The target is a bacterial protein containing an MPN domain. The site considered here combines strand residues, the loops around them and parts of nearby helices, and offers both hydrophobic and charged side chains.

The target sequence: MSKYRKYPLEILKVSESIHGIPMSSPEKVYEYMKTEALADREIFWVLHINNKNKIVKKEMTAMGTVNSCAVVPGIVLRSVVANGVPCIVTVHNHPSGDPAPSQEDRNLWRSLSEGCKLLGITLVDNIIIGTSSYYSETESRERR

The starting binder, a nanobody: EVQLVESGGGLVQAGGSLRLSCVASGITISDNTMAWYRQPPGNERDWVATIAGGVLLYADSVKGRFTVSRDNAKNTLYLQMNSLEPEDTATYYCWDRDNDIWGQGTLVTVSS

Co-folded model of the target and the binder:
């Protein structure tokens, strides 16, 4: 059977409130998000982290076509400011299953980092989820 | 002129404790994302712990035993290492992610 998750027709839910998943490692983020690696398109999520270091919201901020996802930093950060959290983690998948970051991924991360610093938001990590592995900027390498 | 300098390494018996320090000069680290890595003899450098704002992250191998913290007044990052095991033997490095600057490392040897 296909290893890829089809995104359901009711994906109109663009965010999800969550009761306090601990933010303790990139691996914990991967375990929480790994089923999203099976999406049939590139999708960008922001995890909102409160002042007790808990993930309290998962928000899909961009959904692309099969091979690309246009992320607008202003749209990402607007929601974070409105929610009032001090910290975020970004997560996106590569439908190819290969979590290696592209130059475009790194350019986006730099732009988001600059925006976060201006707004007083901590960008804790940027994570790419693949089929059975992930890349964490914090770990600076691919992990299974 | 800009540098990170680790200290506090040394020889310790299994079960013991050490506190590593990483003093920054030429830059301020108070709001930066800072991390500890270690390189065991003959192996690749591995991530140990990160402090980002109020968030603390740990590799599974050190969770519950190591604590990362910082003292902004002293411009210093710390790694408190408890219940040390021989497998913790490595050169420990601090890293400032925001500036992409590494220290030169401090050697920790854990004997059985």
């Amino acid at each position: 059977m296909s290893k890829y998750r089809k995104y359901p027709l009711e994906i109109l839910k663009v965010s999800e409130s969550i009761h306090g998943i601990p933010m303790s490692s990139p691996e914990k983020v991967y375990e929480y998000m790994k089923t999203e690696a099976l999406a049939d398109r590139e999708i960008f999520w922001v995890l909102h982290i409160n002042n007790k270091n808990k993930i309290v919201k998962k928000e899909m901020t961009a959904m692309g076509t099969v091979n690309s996802c246009a992320v607008v930093p202003g749209i990402v950060l607007r929601s974070v400011v409105a929610n009032g959290v001090p910290c975020i983690v970004t997560v996106h998948n590569h439908p190819s299953g290969d979590p290696a970051p592209s130059q475009e991924d790194r350019n986006l991360w730099r732009s988001l980092s600059e925006g976060c610093k201006l707004l007083g938001i901590t960008l804790v990590d940027n994570i790419i989820i693949g089929t059975s592995s992930y890349y964490s900027e914090t770990e600076s390498r691919e992990r299974r | 002129e800009v540098q990170l300098v680790e200290s506090g390494g040394g020889l310790v018996q299994a079960g013991g404790s050490l506190r590593l320090s990483c003093v920054a000069s030429g830059i301020t680290i108070s709001d930066n994302t800072m991390a500890w890595y270690r390189q065991p003899p003959g192996n690749e450098r591995d991530w140990v712990a990160t402090i980002a704002g109020g968030v603390l992250l740990y590799a599974d191998s050190v969770k519950g035993r190591f604590t990362v913290s910082r003292d902004n007044a002293k411009n210093t990052l710390y790694l408190q290492m408890n219940s040390l095991e021989p497998e913790d033997t490595a050169t420990y490095y601090c890293w400032d992610r925001d500036n992409d600057i590494w220290g030169q490392g401090t050697l920790v040897t854990v004997s059985s």

Residues are numbered sequentially along each chain, not by an antibody scheme. At the outset, the binder's CDR2 loop lies against target M23, S24, N53, C87 and V124. CDR3 reaches target K117 and the backbone of L123 and V124, while the framework meets target P26, T138, E139 and R141. Every structure and outcome we discuss is computed rather than measured. Each variant is built from the best design so far, the incumbent, and compared with it.

## Variant 1: V55→T

We begin in CDR2 with V55→T, replacing a valine that rests against target N53, C87 and V124. Predicted binding is weaker, and the binder cannot be placed reliably. Threonine has nearly the shape of valine but trades a methyl group for a hydroxyl, so this patch probably prefers a nonpolar partner.

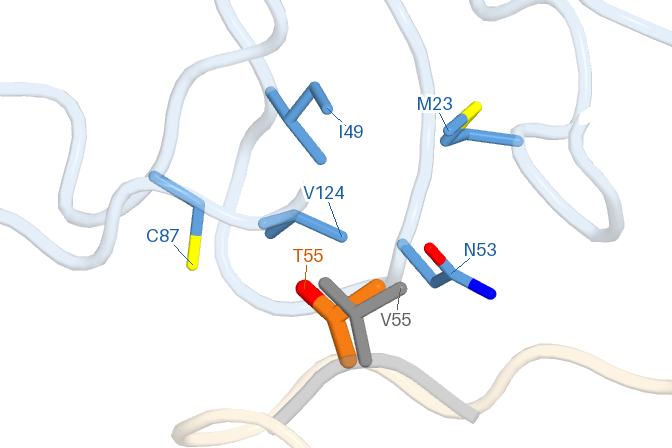
V55→T beside target M23, I49, N53, C87 and V124, with the old side chain gray, the new one orange and the target residues blue. Dashes in these pictures mark polar contacts in a single prediction; a bond that most other predictions lack is treated as absent in the text.

## Variant 2: G53→T

G53→T adds a side chain where CDR2 only grazes target T122. The result is much weaker predicted binding, with no dependable pose. Threonine branches right beside the backbone, and that shape may sit badly in this part of the loop.

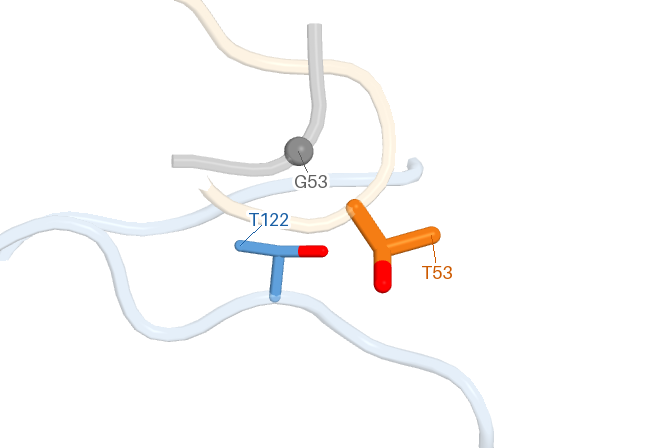
G53→T next to target T122.

## Variant 3: A52→Y and L57→S

Here two CDR2 replacements come together, A52→Y and L57→S. Both original residues touch target V124, and the leucine also meets target M23 and S24. Predicted binding becomes far weaker and the placement uncertain. Tyrosine may crowd a tight spot, and serine may give up useful hydrophobic contact, but we cannot separate their effects.

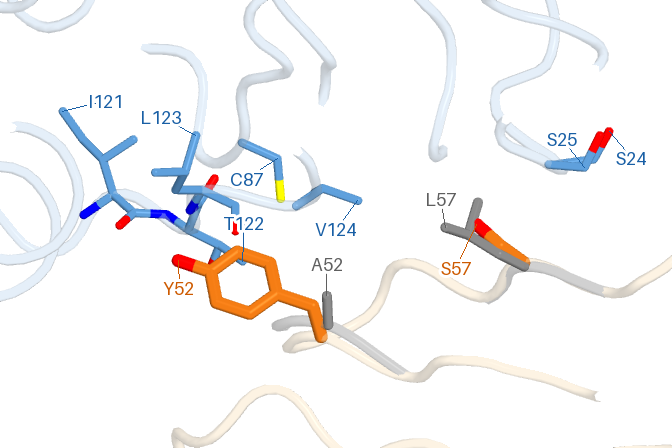
A52→Y and L57→S, laid onto the incumbent's pose, near target S24, S25, T122 and V124.

## Variant 4: R97→I

In CDR3, R97→I replaces an arginine that hydrogen-bonds to the backbone of target L123 and V124. Binding is predicted to be much weaker. There is no trustworthy structure to inspect, but an isoleucine side chain cannot donate hydrogen bonds, and losing them is the likely cost.

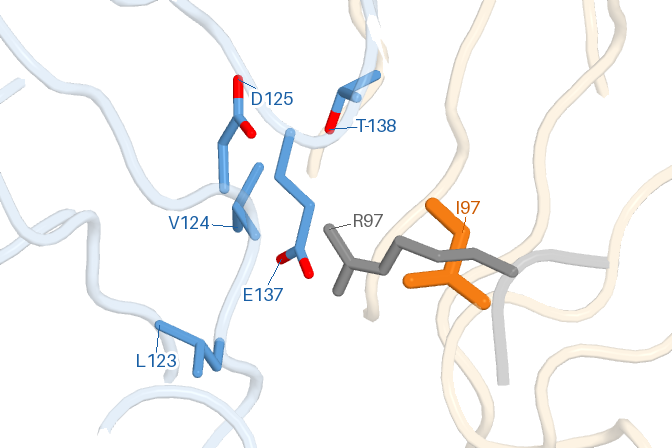
R97→I with target L123, V124, D125, E137 and T138.

## Variant 5: V55→F

V55→F puts an aromatic ring where the CDR2 valine contacts target N53, C87 and V124. This gives weaker predicted binding and an unsettled pose. Being hydrophobic is apparently not enough here, and the side chain probably has to be compact too.

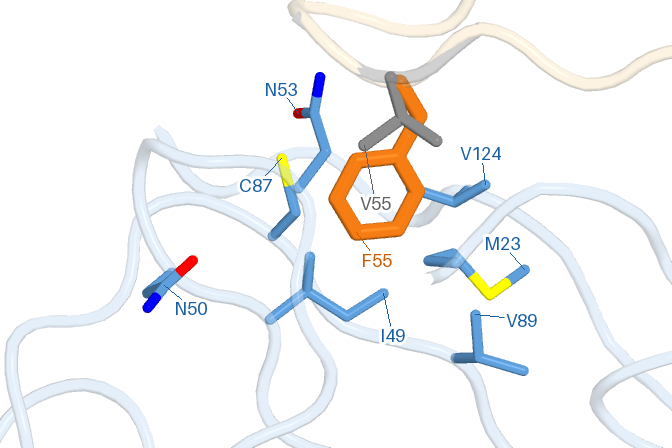
V55→F, superimposed on the incumbent's pose, among target M23, I49, N53, C87 and V124.

## Variant 6: G53→L and Y58→P

The pair G53→L and Y58→P alters two light CDR2 contacts, the glycine's with target T122 and the tyrosine's with target S24 and S25. Predicted binding is far weaker, and no clear arrangement emerges. Leucine may fit poorly, or proline may distort the backbone and remove a hydrogen-bond donor. Either or both could be responsible.

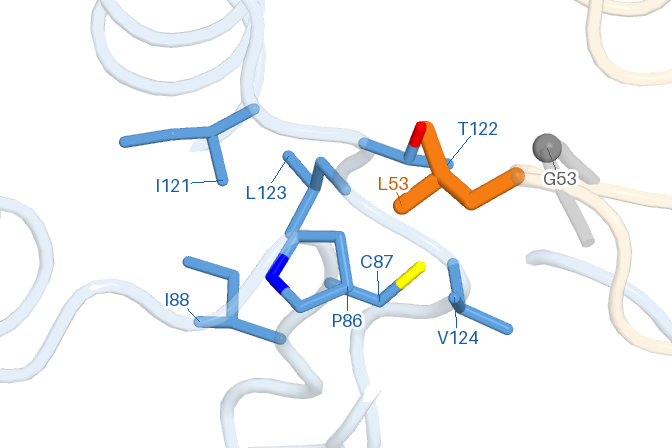
G53→L, laid onto the incumbent's pose, near target P86, C87, T122 and V124.

## Variant 7: G54→Q

G54→Q changes a CDR2 glycine whose backbone hydrogen-bonds to target N53. Predicted binding is essentially unchanged, and the starting design remains the incumbent. The glutamine finds no lasting partner, while binder R97 gains a contact with target E137. The position seems able to accept a side chain, though this one brings no net benefit.

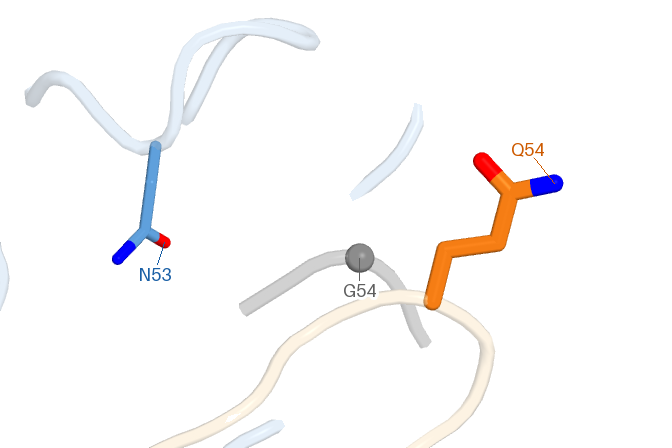
G54→Q beside target N53.

## Variant 8: T50→Y

With T50→Y, we enlarge a CDR2 residue that sits against target T138. Much weaker binding is predicted, and the binder's position is in doubt. Binder Y37 and W47 already gather around that same target threonine, so there may be no room for another ring.

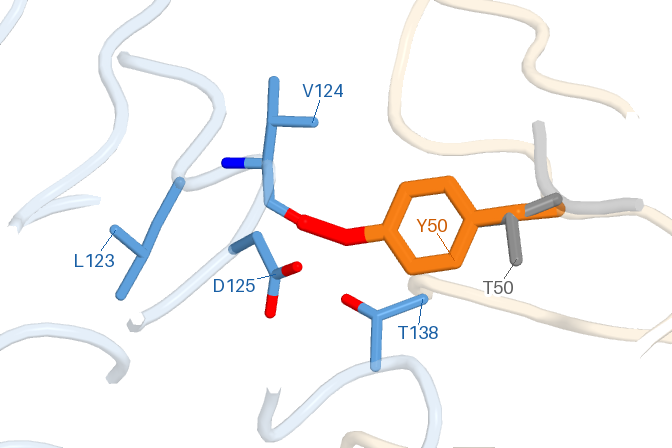
T50→Y with target L123, V124, D125 and T138.

## Variant 9: A52→L

A52→L acts alone on the CDR2 alanine that touches target V124. Predicted binding comes out far weaker, without a reliable pose. Leucine preserves the nonpolar character, which points to size as the problem and fits the earlier variant that had tyrosine here.

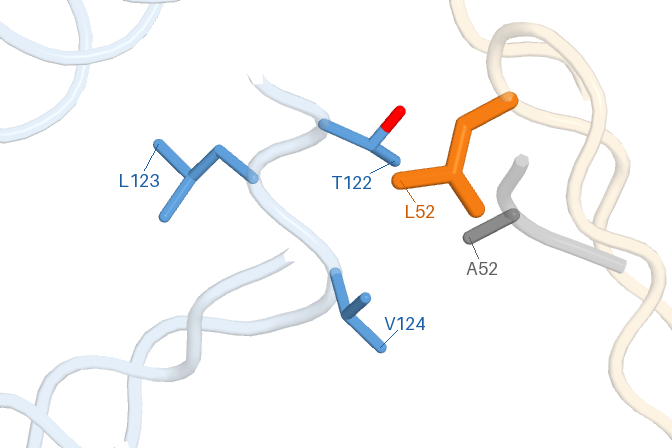
A52→L near target T122, L123 and V124.

## Variant 10: T33→H

Over in CDR1, T33→H replaces a threonine that just brushes target L123. The prediction is for weaker binding, with the complex poorly defined. So faint an original contact does not explain the loss.

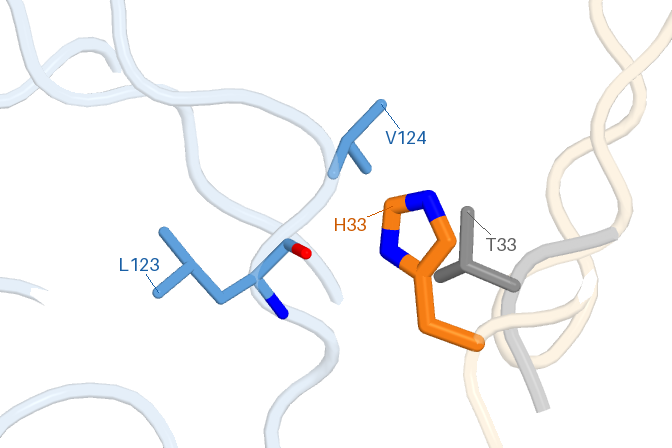
T33→H beside target L123 and V124.

## Variant 11: G53→N

G53→N places an amide at the CDR2 glycine that lightly touches target T122. Predicted binding is stronger, and this variant becomes the incumbent. The binder's new N53 lies against target C87 and T122 and hydrogen-bonds to the latter, although the salt bridge from binder D98 to target K117 is lost.

Why asparagine? Unlike threonine, it branches one carbon away from the backbone, and unlike leucine, it has a polar tip. That combination probably lets it fit the loop and still reach a hydrogen-bonding partner.

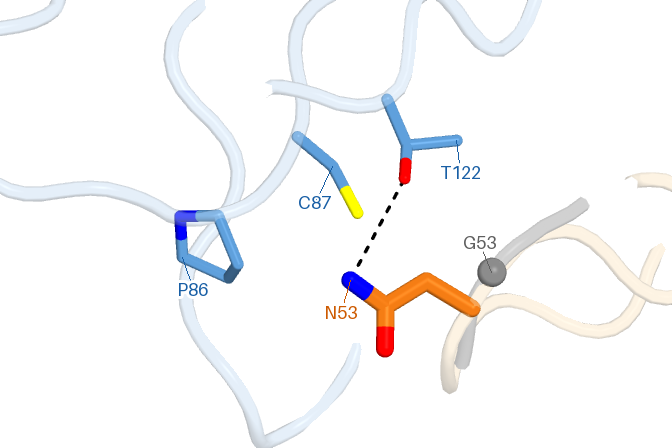
G53→N with target P86, C87 and T122.

## Variant 12: G54→L and D100→Q

Now we combine G54→L in CDR2 with D100→Q in CDR3. In this incumbent, the glycine makes only a glancing contact with target N53, as does the aspartate with target R144. Together the replacements make predicted binding much weaker and leave the pose unresolved. Leucine's shape may be awkward, or losing a negative charge near an arginine may matter. This variant cannot tell us which.

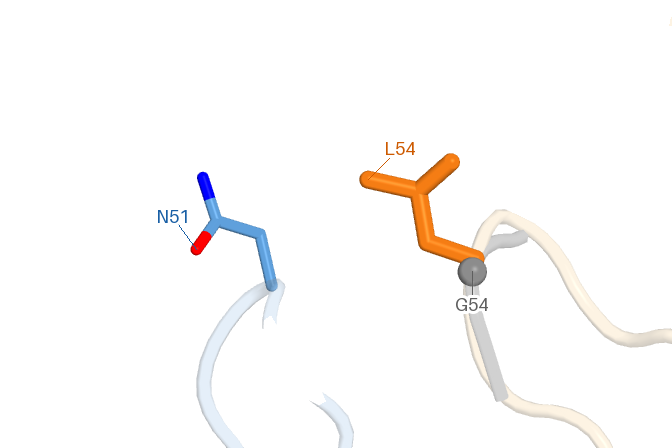
G54→L next to target N51.

## Variant 13: L57→M

L57→M exchanges the CDR2 leucine lying on target M23, S24 and V124 for another hydrophobic residue. We get stronger predicted binding, so M57 joins N53 in the incumbent. Methionine keeps the leucine's partners and also reaches target S25 and T138. Its longer, unbranched chain probably follows this surface more closely than a forked one can.

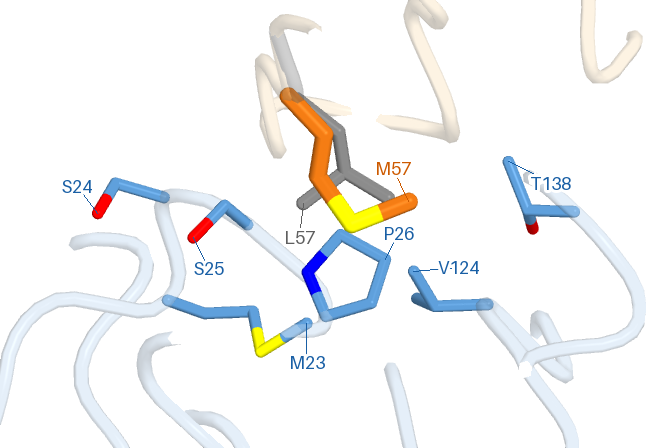
L57→M among target M23, S24, S25, V124 and T138.

## Variant 14: R97→E

R97→E reverses the charge of the CDR3 residue that hydrogen-bonds to the backbone of target L123 and V124. Predicted binding is far weaker, and no convincing placement is found. Glutamate is polar, but like isoleucine it offers no side-chain donor to backbone carbonyls. Both results suggest that arginine's reach and hydrogen bonding matter here.

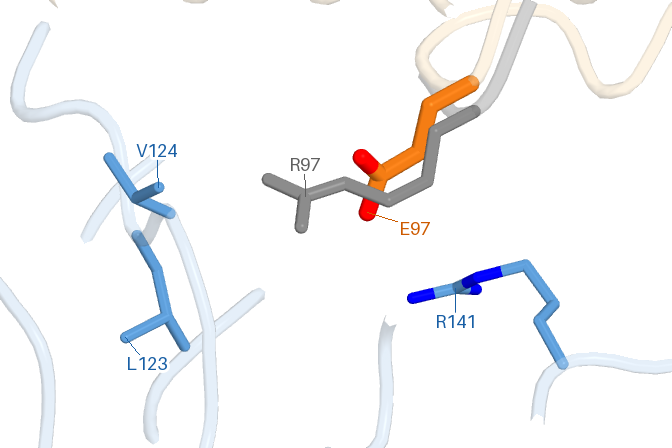
R97→E with target L123, V124 and R141.

## Variant 15: G54→V and D100→E

This variant pairs G54→V with D100→E. In the current incumbent, the CDR2 glycine's backbone hydrogen-bonds to target N53, and the CDR3 aspartate has no consistent partner. Binding is predicted to be stronger, and both replacements are carried forward.

Binder V54 now nestles against target N51 and N53, and its neighbour V55 gains contact with target I49. Binder E100 makes no persistent contact. Added packing around CDR2 is a plausible explanation, but neither replacement is tested alone, so the gain belongs to the pair.

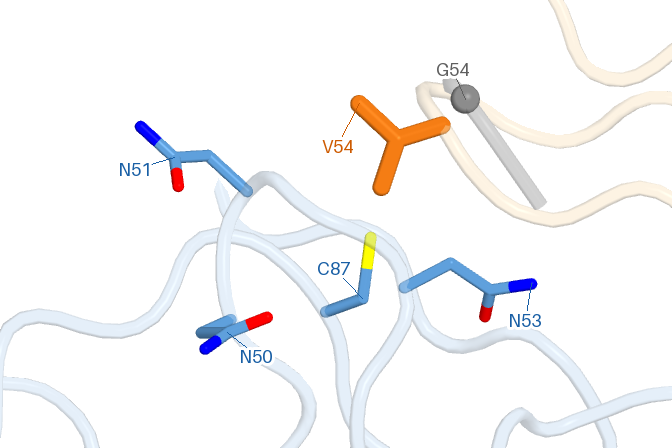
G54→V near target N50, N51, N53 and C87.

## Variant 16: V54→L

V54→L adds a carbon to the side chain that touches target N51 and N53. Predicted binding turns much weaker. Leucine retains target N51 but loses N53. Binder V55 also stops packing against target I49, as does framework E44 against target R141. Moving the branch point outward may disturb how the binder sits well beyond this one position.

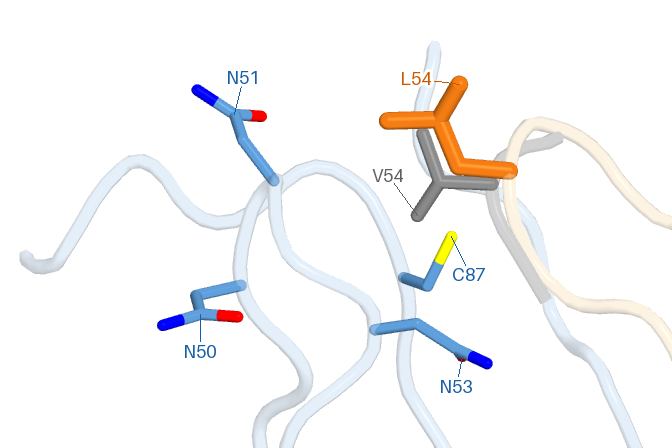
V54→L beside target N50, N51, N53 and C87.

## Variant 17: V55→Y

V55→Y replaces a valine now surrounded by target M23, I49, N53, C87 and V124. The outcome is far weaker predicted binding. The binder adopts a different pose, in which tyrosine meets target S24, S25, P26, V124, D125 and T138 and hydrogen-bonds to D125. As with phenylalanine, the ring probably does not fit the valine's niche. Notice that new contacts, even a hydrogen bond, need not make up for the arrangement they displace.

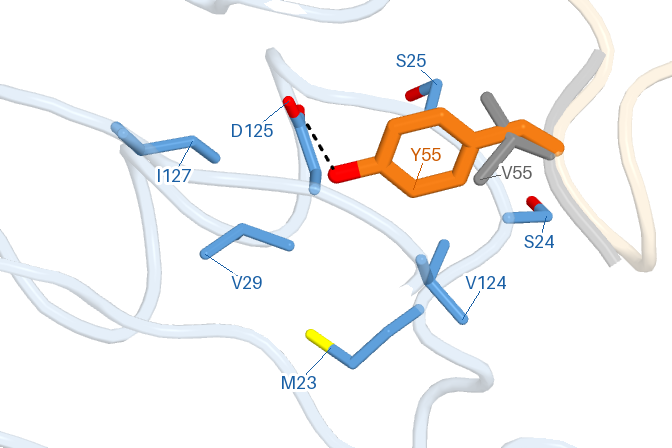
V55→Y, with the incumbent laid onto the new pose, near target M23, S24, S25, V124 and D125.

## Variant 18: V54→F

V54→F brings a ring to the CDR2 position that contacts target N51 and N53. Predicted binding is weaker, and the incumbent stays. Phenylalanine keeps target N51 and reaches P86, but gives up N53. It costs less than the smaller leucine does, so size alone is not the explanation. The contact with target P86 may partly offset a poorer fit.

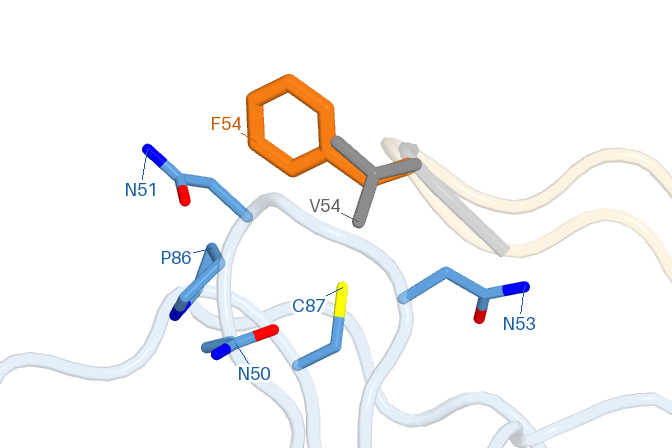
V54→F with target N50, N51, N53, P86 and C87.

## What this target wants from a binder

The best design is variant 15, which carries G53→N, G54→V, L57→M and D100→E. Its predicted binding is far stronger than that of the starting nanobody, and its interface is modelled with confidence.

Its sequence: EVQLVESGGGLVQAGGSLRLSCVASGITISDNTMAWYRQPPGNERDWVATIANVVLMYADSVKGRFTVSRDNAKNTLYLQMNSLEPEDTATYYCWDRDNEIWGQGTLVTVSS

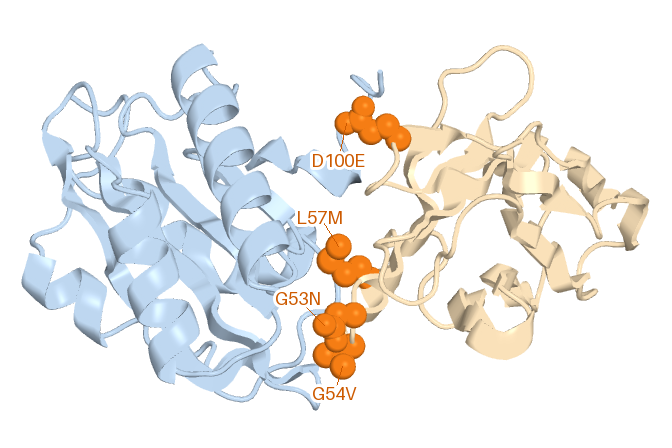
The whole final complex, with the target pale blue, the binder pale orange and the side chains that differ from the start as orange spheres.

The predictions favor a closely fitted CDR2. At binder position 52, that means a small alanine against target V124, and at 53, an asparagine that hydrogen-bonds to target T122. At 54, valine fares better than leucine or phenylalanine against target N51 and N53. Position 55 suits a compact, nonpolar valine among target M23, I49, C87 and V124, and position 57 suits a flexible methionine that extends to target S25 and T138.

In CDR3, the predictions favor keeping R97 with its hydrogen bonds to the target backbone, while the contribution of binder E100 remains unknown. Other contacts in the final model are untested on their own. Binder Y58 pairs its backbone with that of target S24, and framework W47 covers target P26, T138 and E139. Binder E44 and D46 form salt bridges with target R141, and binder Y37, W95 and W102 gather around target R143.

What the predictions disfavor in the binder is bulk at 50 or 52, threonine at 53, a hydroxyl or an aromatic ring at 55, histidine at 33, and a side chain at 97 that cannot donate hydrogen bonds. Serine at 57, leucine at 53, proline at 58 and glutamine at 100 are suspect too, although each appears only alongside another replacement. Overall, stronger predicted binding comes with modestly sized side chains that add contact while preserving the existing pose.